The surface that the binder covered, on a CoA-binding domain-containing protein from an unclassified Helicobacter, was built from helices and neighbouring loops. It offered methionine, valine and leucine side chains for nonpolar packing, interspersed with lysines and acidic residues.

Target sequence: MNIKDIVANVKDIAIVGLSPDVSKDSNMVGRFLQNRGFNIIPIYPKKQEILGKMSYPSLSEALNSGESFQIVVVFRKSAAVLDIAKEVLDLQDKNKIKCFWMQLGISNKEAKALLEKAGIVVVEDKCIKLEMEAFGL

Starting minibinder, 63 residues: QPKLKLKKVKDDEDEGFGYSVTFKEFLKEYGKEKTDESFTEYMKLKKKLIEEEKAKEKKKKQN

The two are predicted to dock like this:
Amino acid sequence: MNIKDIVANVKDIAIVGLSPDVSKDSNMVGRFLQNRGFNIIPIYPKKQEILGKMSYPSLSEALNSGESFQIVVVFRKSAAVLDIAKEVLDLQDKNKIKCFWMQLGISNKEAKALLEKAGIVVVEDKCIKLEMEAFGL
Amino acid sequence: QPKLKLKKVKDDEDEGFGYSVTFKEFLKEYGKEKTDESFTEYMKLKKKLIEEEKAKEKKKKQN
Repeated sequence: MNIKDIVANVKDIAIVGLSPDVSKDSNMVGRFLQNRGFNIIPIYPKKQEILGKMSYPSLSEALNSGESFQIVVVFRKSAAVLDIAKEVLDLQDKNKIKCFWMQLGISNKEAKALLEKAGIVVVEDKCIKLEMEAFGL
Repeated sequence: QPKLKLKKVKDDEDEGFGYSVTFKEFLKEYGKEKTDESFTEYMKLKKKLIEEEKAKEKKKKQN
């Protein structure tokens, strides 16, 4: 399944590093996705409301609370990505995670290799807003 | 003539590549309002700046 098909066929997106600051890249992208009808699950260290949704400190906490998601979008420094990728692989094994998306300026080849070995589609160094607009989505 | 530059950042301030440009800086430098359209313009410029920096670093490695 290619990236366009994945984005067109999922409803739930977890965003790691979704800032509550309305001027940050992650908040602007999160709002764009929400306006397009996605259910956004904010992952942020401090528990608070972001984009009208209560945040979770981790992907694991979000799942344990009953959330579901098929795409993980990451707004974290490239050095932090490997730990997030390992957390994804420690989530439920049968996995519902279709895509791990590193935003513009973010890449990690170790994380990509590990996730792709597990059958997860990986995107590096691309803005999901720009790609969706280019696809006509 | 406005000119936005990537800045080097520490790892703990870095939202990705080791260089940073912010939406606030873009809006100020180009006299733009905060909109979905101006954010797209900003993202396209940021992408271009990142590509240019990668090309410069590749050229330095060849020399």

All structures and binding changes described here came from computation, not laboratory measurement. At the start, the binder's second helix supplied most of the interface, helped by the first helix and by loops. Each variant was made from the best design so far, called the reference, and compared with it. Residues belong to the binder unless marked as the target's.

The variant with D12S, F23Y, F39A and K47E was predicted to engage the target about as strongly as the starting design, which remained the reference. In the second helix, Phe39 had lain against target Asp25, Met28, Val29 and Lys129, whereas alanine reached only Met28. New hydrogen bonds from loop residue Glu15 to the target's backbone may have compensated.

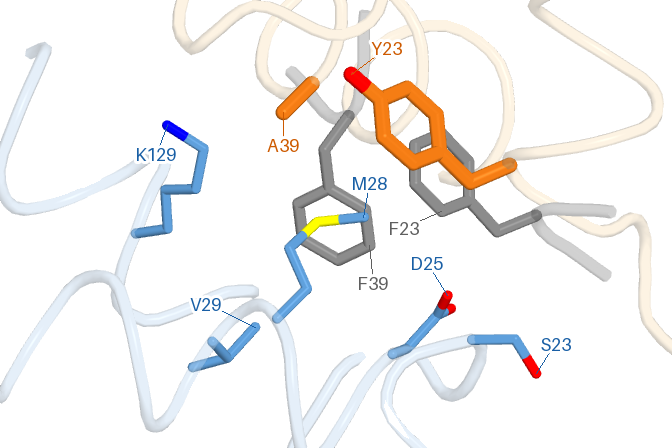
F39A and F23Y, old side chains gray and new ones orange, with target Asp25, Met28, Val29 and Lys129 in blue. Only one of the repeated predictions is pictured each time, with dashes for its possible hydrogen bonds; the text follows the consensus of the predictions, so the two can differ.

Relative to the reference, V9A with I50L made the predicted interaction stronger, and both changes were carried forward. Loop position 9 had no lasting contact either way, and Leu50 in the second helix rested on target Leu104 as isoleucine had. Phe17 gained packing against target Asp125, but the contacts offered no clear explanation.

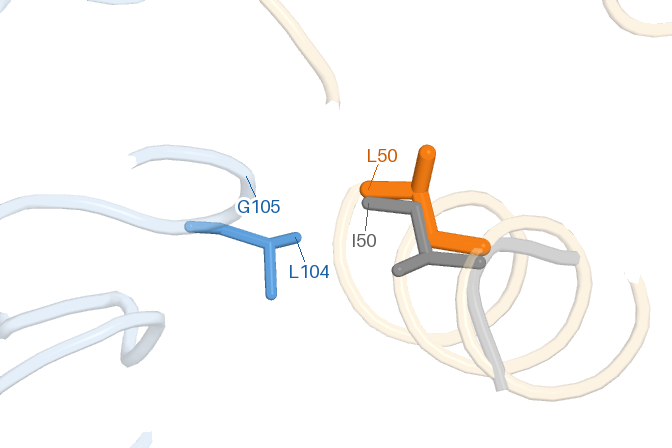
I50L beside target Leu104 and Gly105.

With K8P, K34M, K48E and L50I, the modelled grip was hardly tighter or looser, so the reference stayed. In the loop before the second helix, Met34 traded lysine's hydrogen bond to the target Val22 backbone for packing on target Ser23. Restoring Ile50 had no evident cost in this combination.

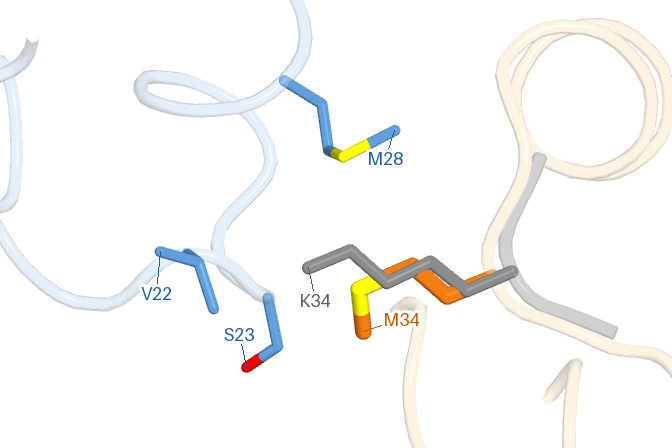
K34M beside target Val22, Ser23 and Met28.

The D14E, K34M, T40S and K48E variant was expected to engage the target about as strongly as the reference, and was not kept. Loop residue Asp14 had formed a salt bridge with target Arg76, while the longer glutamate sat near the like-charged target Asp25. In the second helix, Ser40 preserved threonine's hydroxyl and its hydrogen bonds to target Lys129 and Glu133.

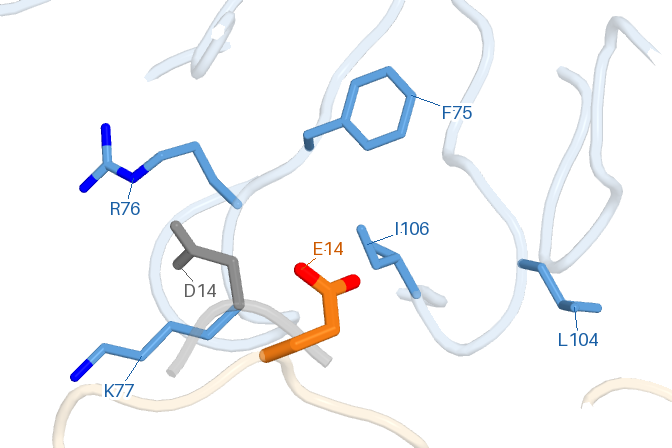
D14E with target Phe75, Arg76 and Lys77.

K8P, E13D, T22S and K34M left the computed interaction about the same, and the reference stood. Met34 again exchanged a hydrogen bond for packing, and the other changes fell at loop positions with little or no target contact.

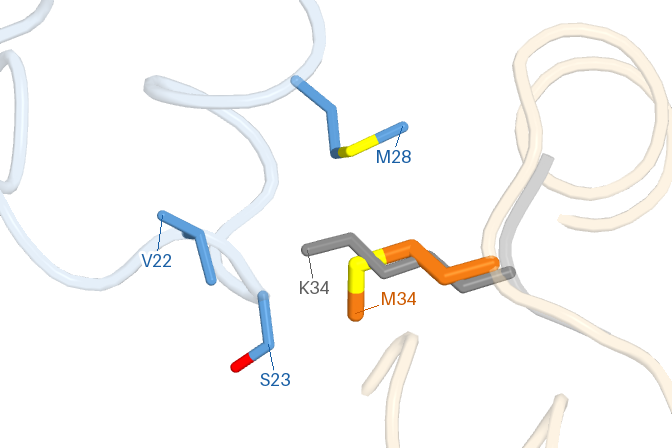
K34M with target Val22, Ser23 and Met28.

With E15Q, F39P, K44A and K47A, the predicted grip was far looser. Pro39 retained only target Met28, Ala44 scarcely reached target Leu130, and the binder shifted. Since alanine had been tolerated at position 39, proline's tendency to disrupt helices seemed a likelier cause than loss of the ring, though the shortened lysines may have contributed.

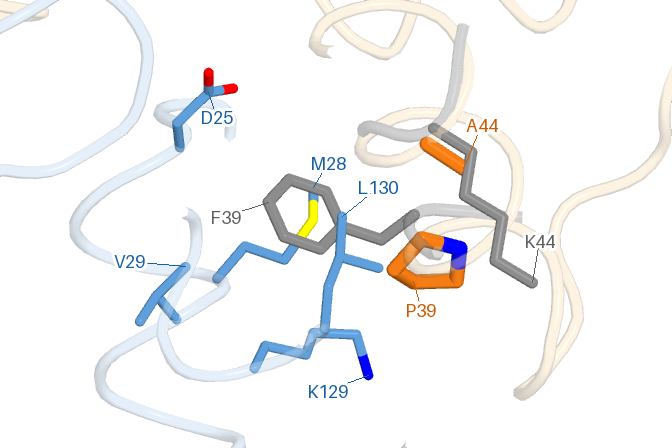
F39P and K44A with target Met28, Lys129 and Leu130.

The F17L, K34M, E57Q and K58A variant was predicted to engage the target more strongly, and became the reference. Phe17 had made a backbone hydrogen bond with target Gly105 and packed around it, whereas Leu17 made no lasting contact. Instead, Glu15 bonded to the target Ser78 backbone and Glu13 paired with target Lys24. This loop rearrangement may explain the gain, since Met34 had appeared in neutral variants and positions 57 and 58 lay outside the interface, but no change was isolated.

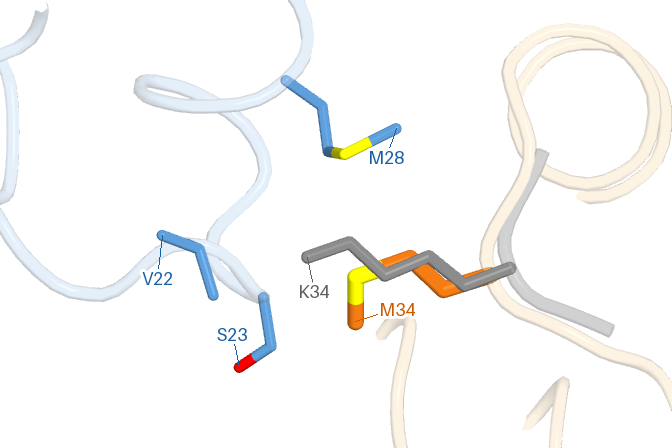
K34M alongside target Val22, Ser23 and Met28.

Relative to this new reference, G16L with F39R made the modelled interaction far weaker. Arg39 kept only the packing on target Met28 and brought positive charge near target Arg31, suggesting repulsion. Leu16 gained a backbone bond to target Gly105, but the loop lost its Glu13 salt bridge and Glu15's backbone pairing, so either change could have been responsible.

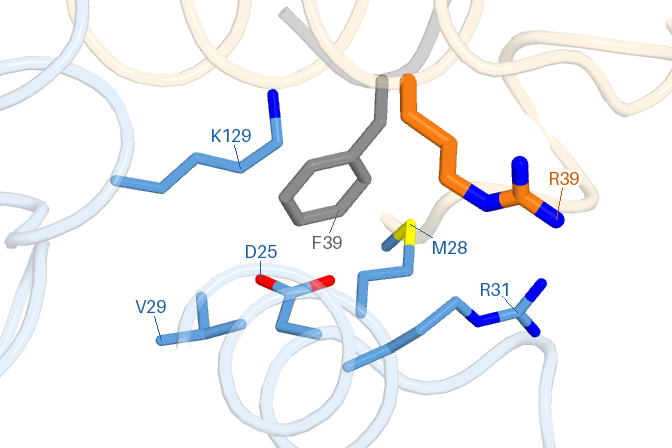
F39R with target Asp25, Met28 and Arg31.

The computed grip of the D11E, D14E, K24F and K47P variant was far looser. The binder could not be placed reliably, leaving its new contacts unknown. Asp11 had paired with target Lys77, the binder's Lys24 had touched target Ser23, and Lys47 had rested on target Leu104. A proline within the second helix was one plausible cause.

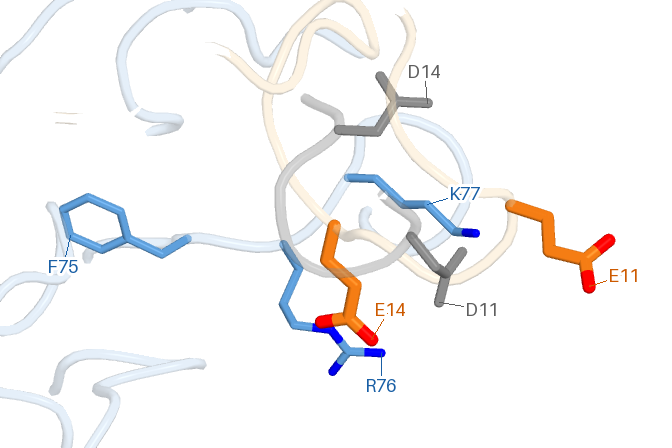
D14E and D11E, laid onto the earlier design's pose, with target Phe75, Arg76 and Lys77.

The D14A, E15L, F23A and K46R variant was predicted to engage the target far less strongly than the reference. The binder moved, and Leu15 lay against target Pro45 instead of bonding to target Ser78. In the first helix, Ala23 lost the ring's packing on target Met28. Arg46 preserved the salt bridge to target Asp25, making the losses at positions 15 and 23 likelier explanations.

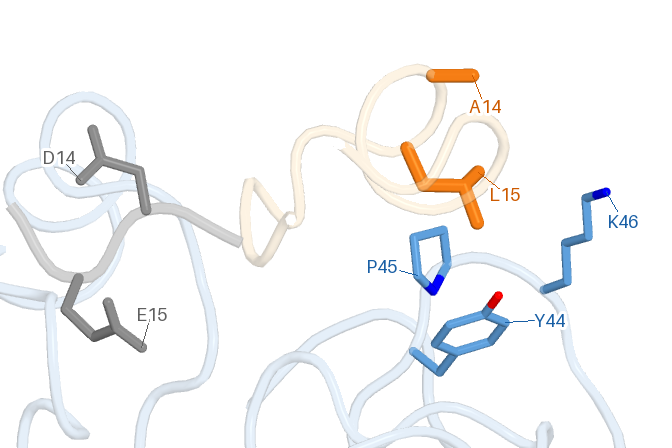
E15L and D14A with target Tyr44, Pro45 and Lys46, the old binder laid onto the new pose.

Together, D12Y, T40D, Y42N and L50M made the predicted interaction far weaker. Tyr42 in the second helix had both packed against and hydrogen-bonded to target Asp25, and the shorter asparagine did neither. Asp40 formed a salt bridge with target Lys129 but also approached the negative target Glu133. Both changes may have contributed to the accompanying shift in pose.

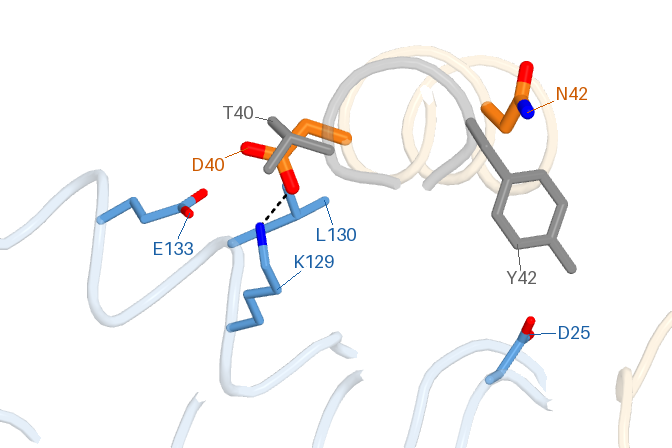
T40D and Y42N with target Asp25, Lys129 and Glu133.

With E13D, D14W, E15D and K47Y, the modelled grip was far looser. Trp14 found new packing around target Tyr44 and Pro45, and Asp15 took over the salt bridge to target Lys24. However, position 15 gave up target Ser78, Gly105 and Ile106, and Met43 left target Leu104. The added aromatic contacts apparently did not repay these losses.

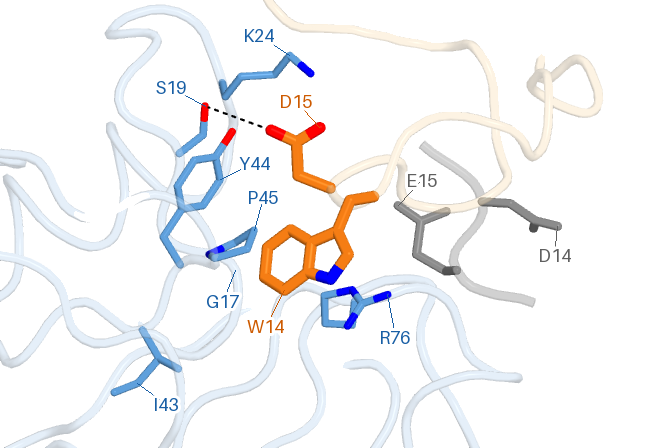
E15D and D14W with target Lys24, Tyr44, Pro45 and Arg76, the old binder laid onto the new pose.

The T40S and Y42H variant was expected to engage the target less strongly than the reference. Both positions kept their hydrogen bonds but lost packing, position 40 on target Leu130 and position 42 on target Asp25. The loop's bonds to target Lys24 and Ser78 also disappeared. Serine's earlier tolerance pointed tentatively to the smaller ring at position 42.

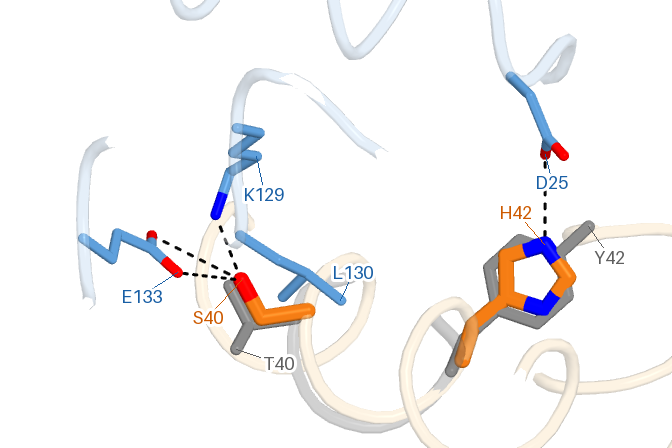
T40S and Y42H with target Asp25, Lys129, Leu130 and Glu133.

Relative to the reference, D11E, D12E, S20G and M43Q made the computed interaction weaker. In the second helix, Gln43 retained methionine's contacts with target Leu104, Cys127 and Leu130 and added a hydrogen bond to target Asp25. A polar amide may suit that nonpolar patch poorly, although the loop also lost its bonds to target Lys77, Lys24 and Ser78.

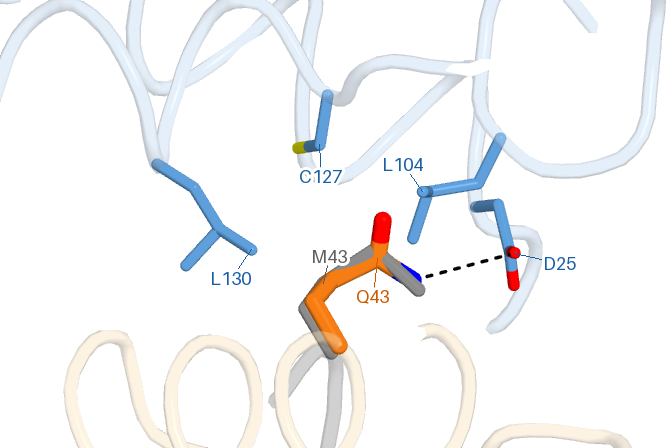
M43Q with target Asp25, Leu104, Cys127 and Leu130.

The predicted grip of the D11V, F23Y, Y42K and M43H variant was far looser. No dependable arrangement of the complex emerged, so contacts could not explain the result. Valine removed the charge that had paired with target Lys77, and replacing Tyr42 and Met43 together plausibly disturbed the second helix's central packing.

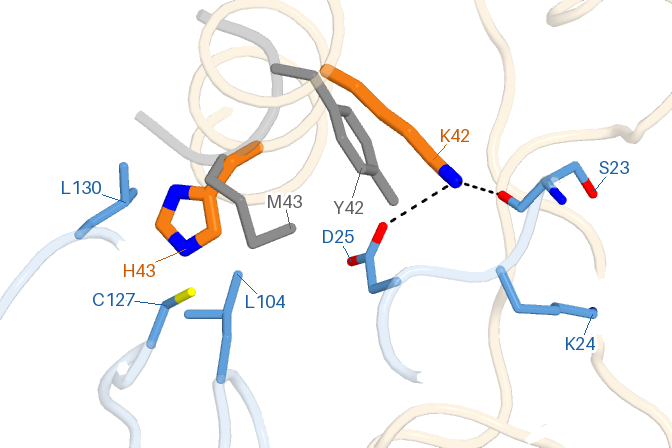
M43H and Y42K with target Asp25, Leu104, Cys127 and Leu130.

The T35V and T40D variant was predicted to engage the target far less strongly than the reference. Loop position 35 only grazed target Met28 before and after, though Met34 lost its packing there. Asp40 again replaced hydrogen bonds to target Lys129 and Glu133 with attraction to one and likely repulsion from the other. A neutral hydroxyl, able to donate and accept hydrogen bonds, probably suited this mixed pair better.

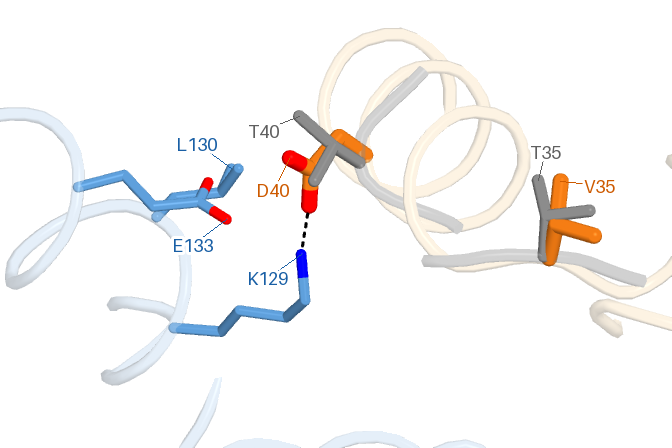
T40D and T35V with target Lys129, Leu130 and Glu133.

The best design carried V9A, F17L, K34M, I50L, E57Q and K58A. It was predicted to bind far better than the start, with a confidently modelled interface.

Final sequence: QPKLKLKKAKDDEDEGLGYSVTFKEFLKEYGKEMTDESFTEYMKLKKKLLEEEKAKQAKKKQN

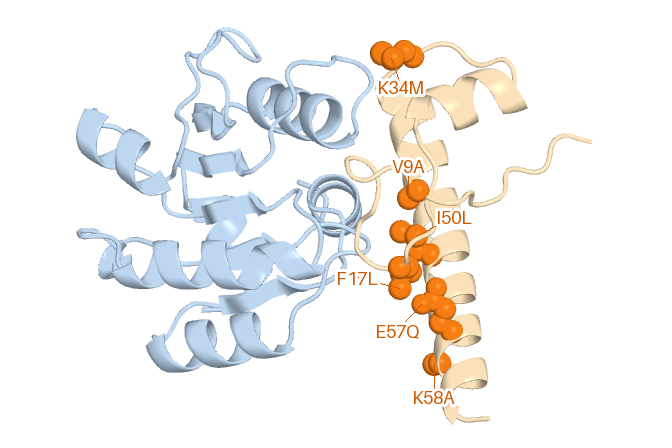
The whole final complex, target pale blue and binder pale orange, with side chains that differ from the start as orange spheres.

For this target, the predictions favored an unbroken second helix with nonpolar packing at its centre: Met43 against target Leu104, Cys127 and Leu130, and leucine or isoleucine at position 50. Around that centre they favored a hydroxyl at position 40 and a tyrosine at 42, with Lys46 and Lys54 pairing with target Asp25 and Asp125. Phe23, Met34 and Phe39 covered target Met28, although one combination tolerated Tyr23 and Ala39. In the acidic loop, the favored arrangement paired Asp11 and Glu13 with target lysines and set Glu15's backbone against target Ser78.

Because changes always came in groups, the cautions remain inferences. The predictions argued against proline in the second helix, arginine at 39, aspartate at 40, polar replacements for Met43, loss of the tyrosine at 42, and loop changes that pulled Glu15 away from target Ser78.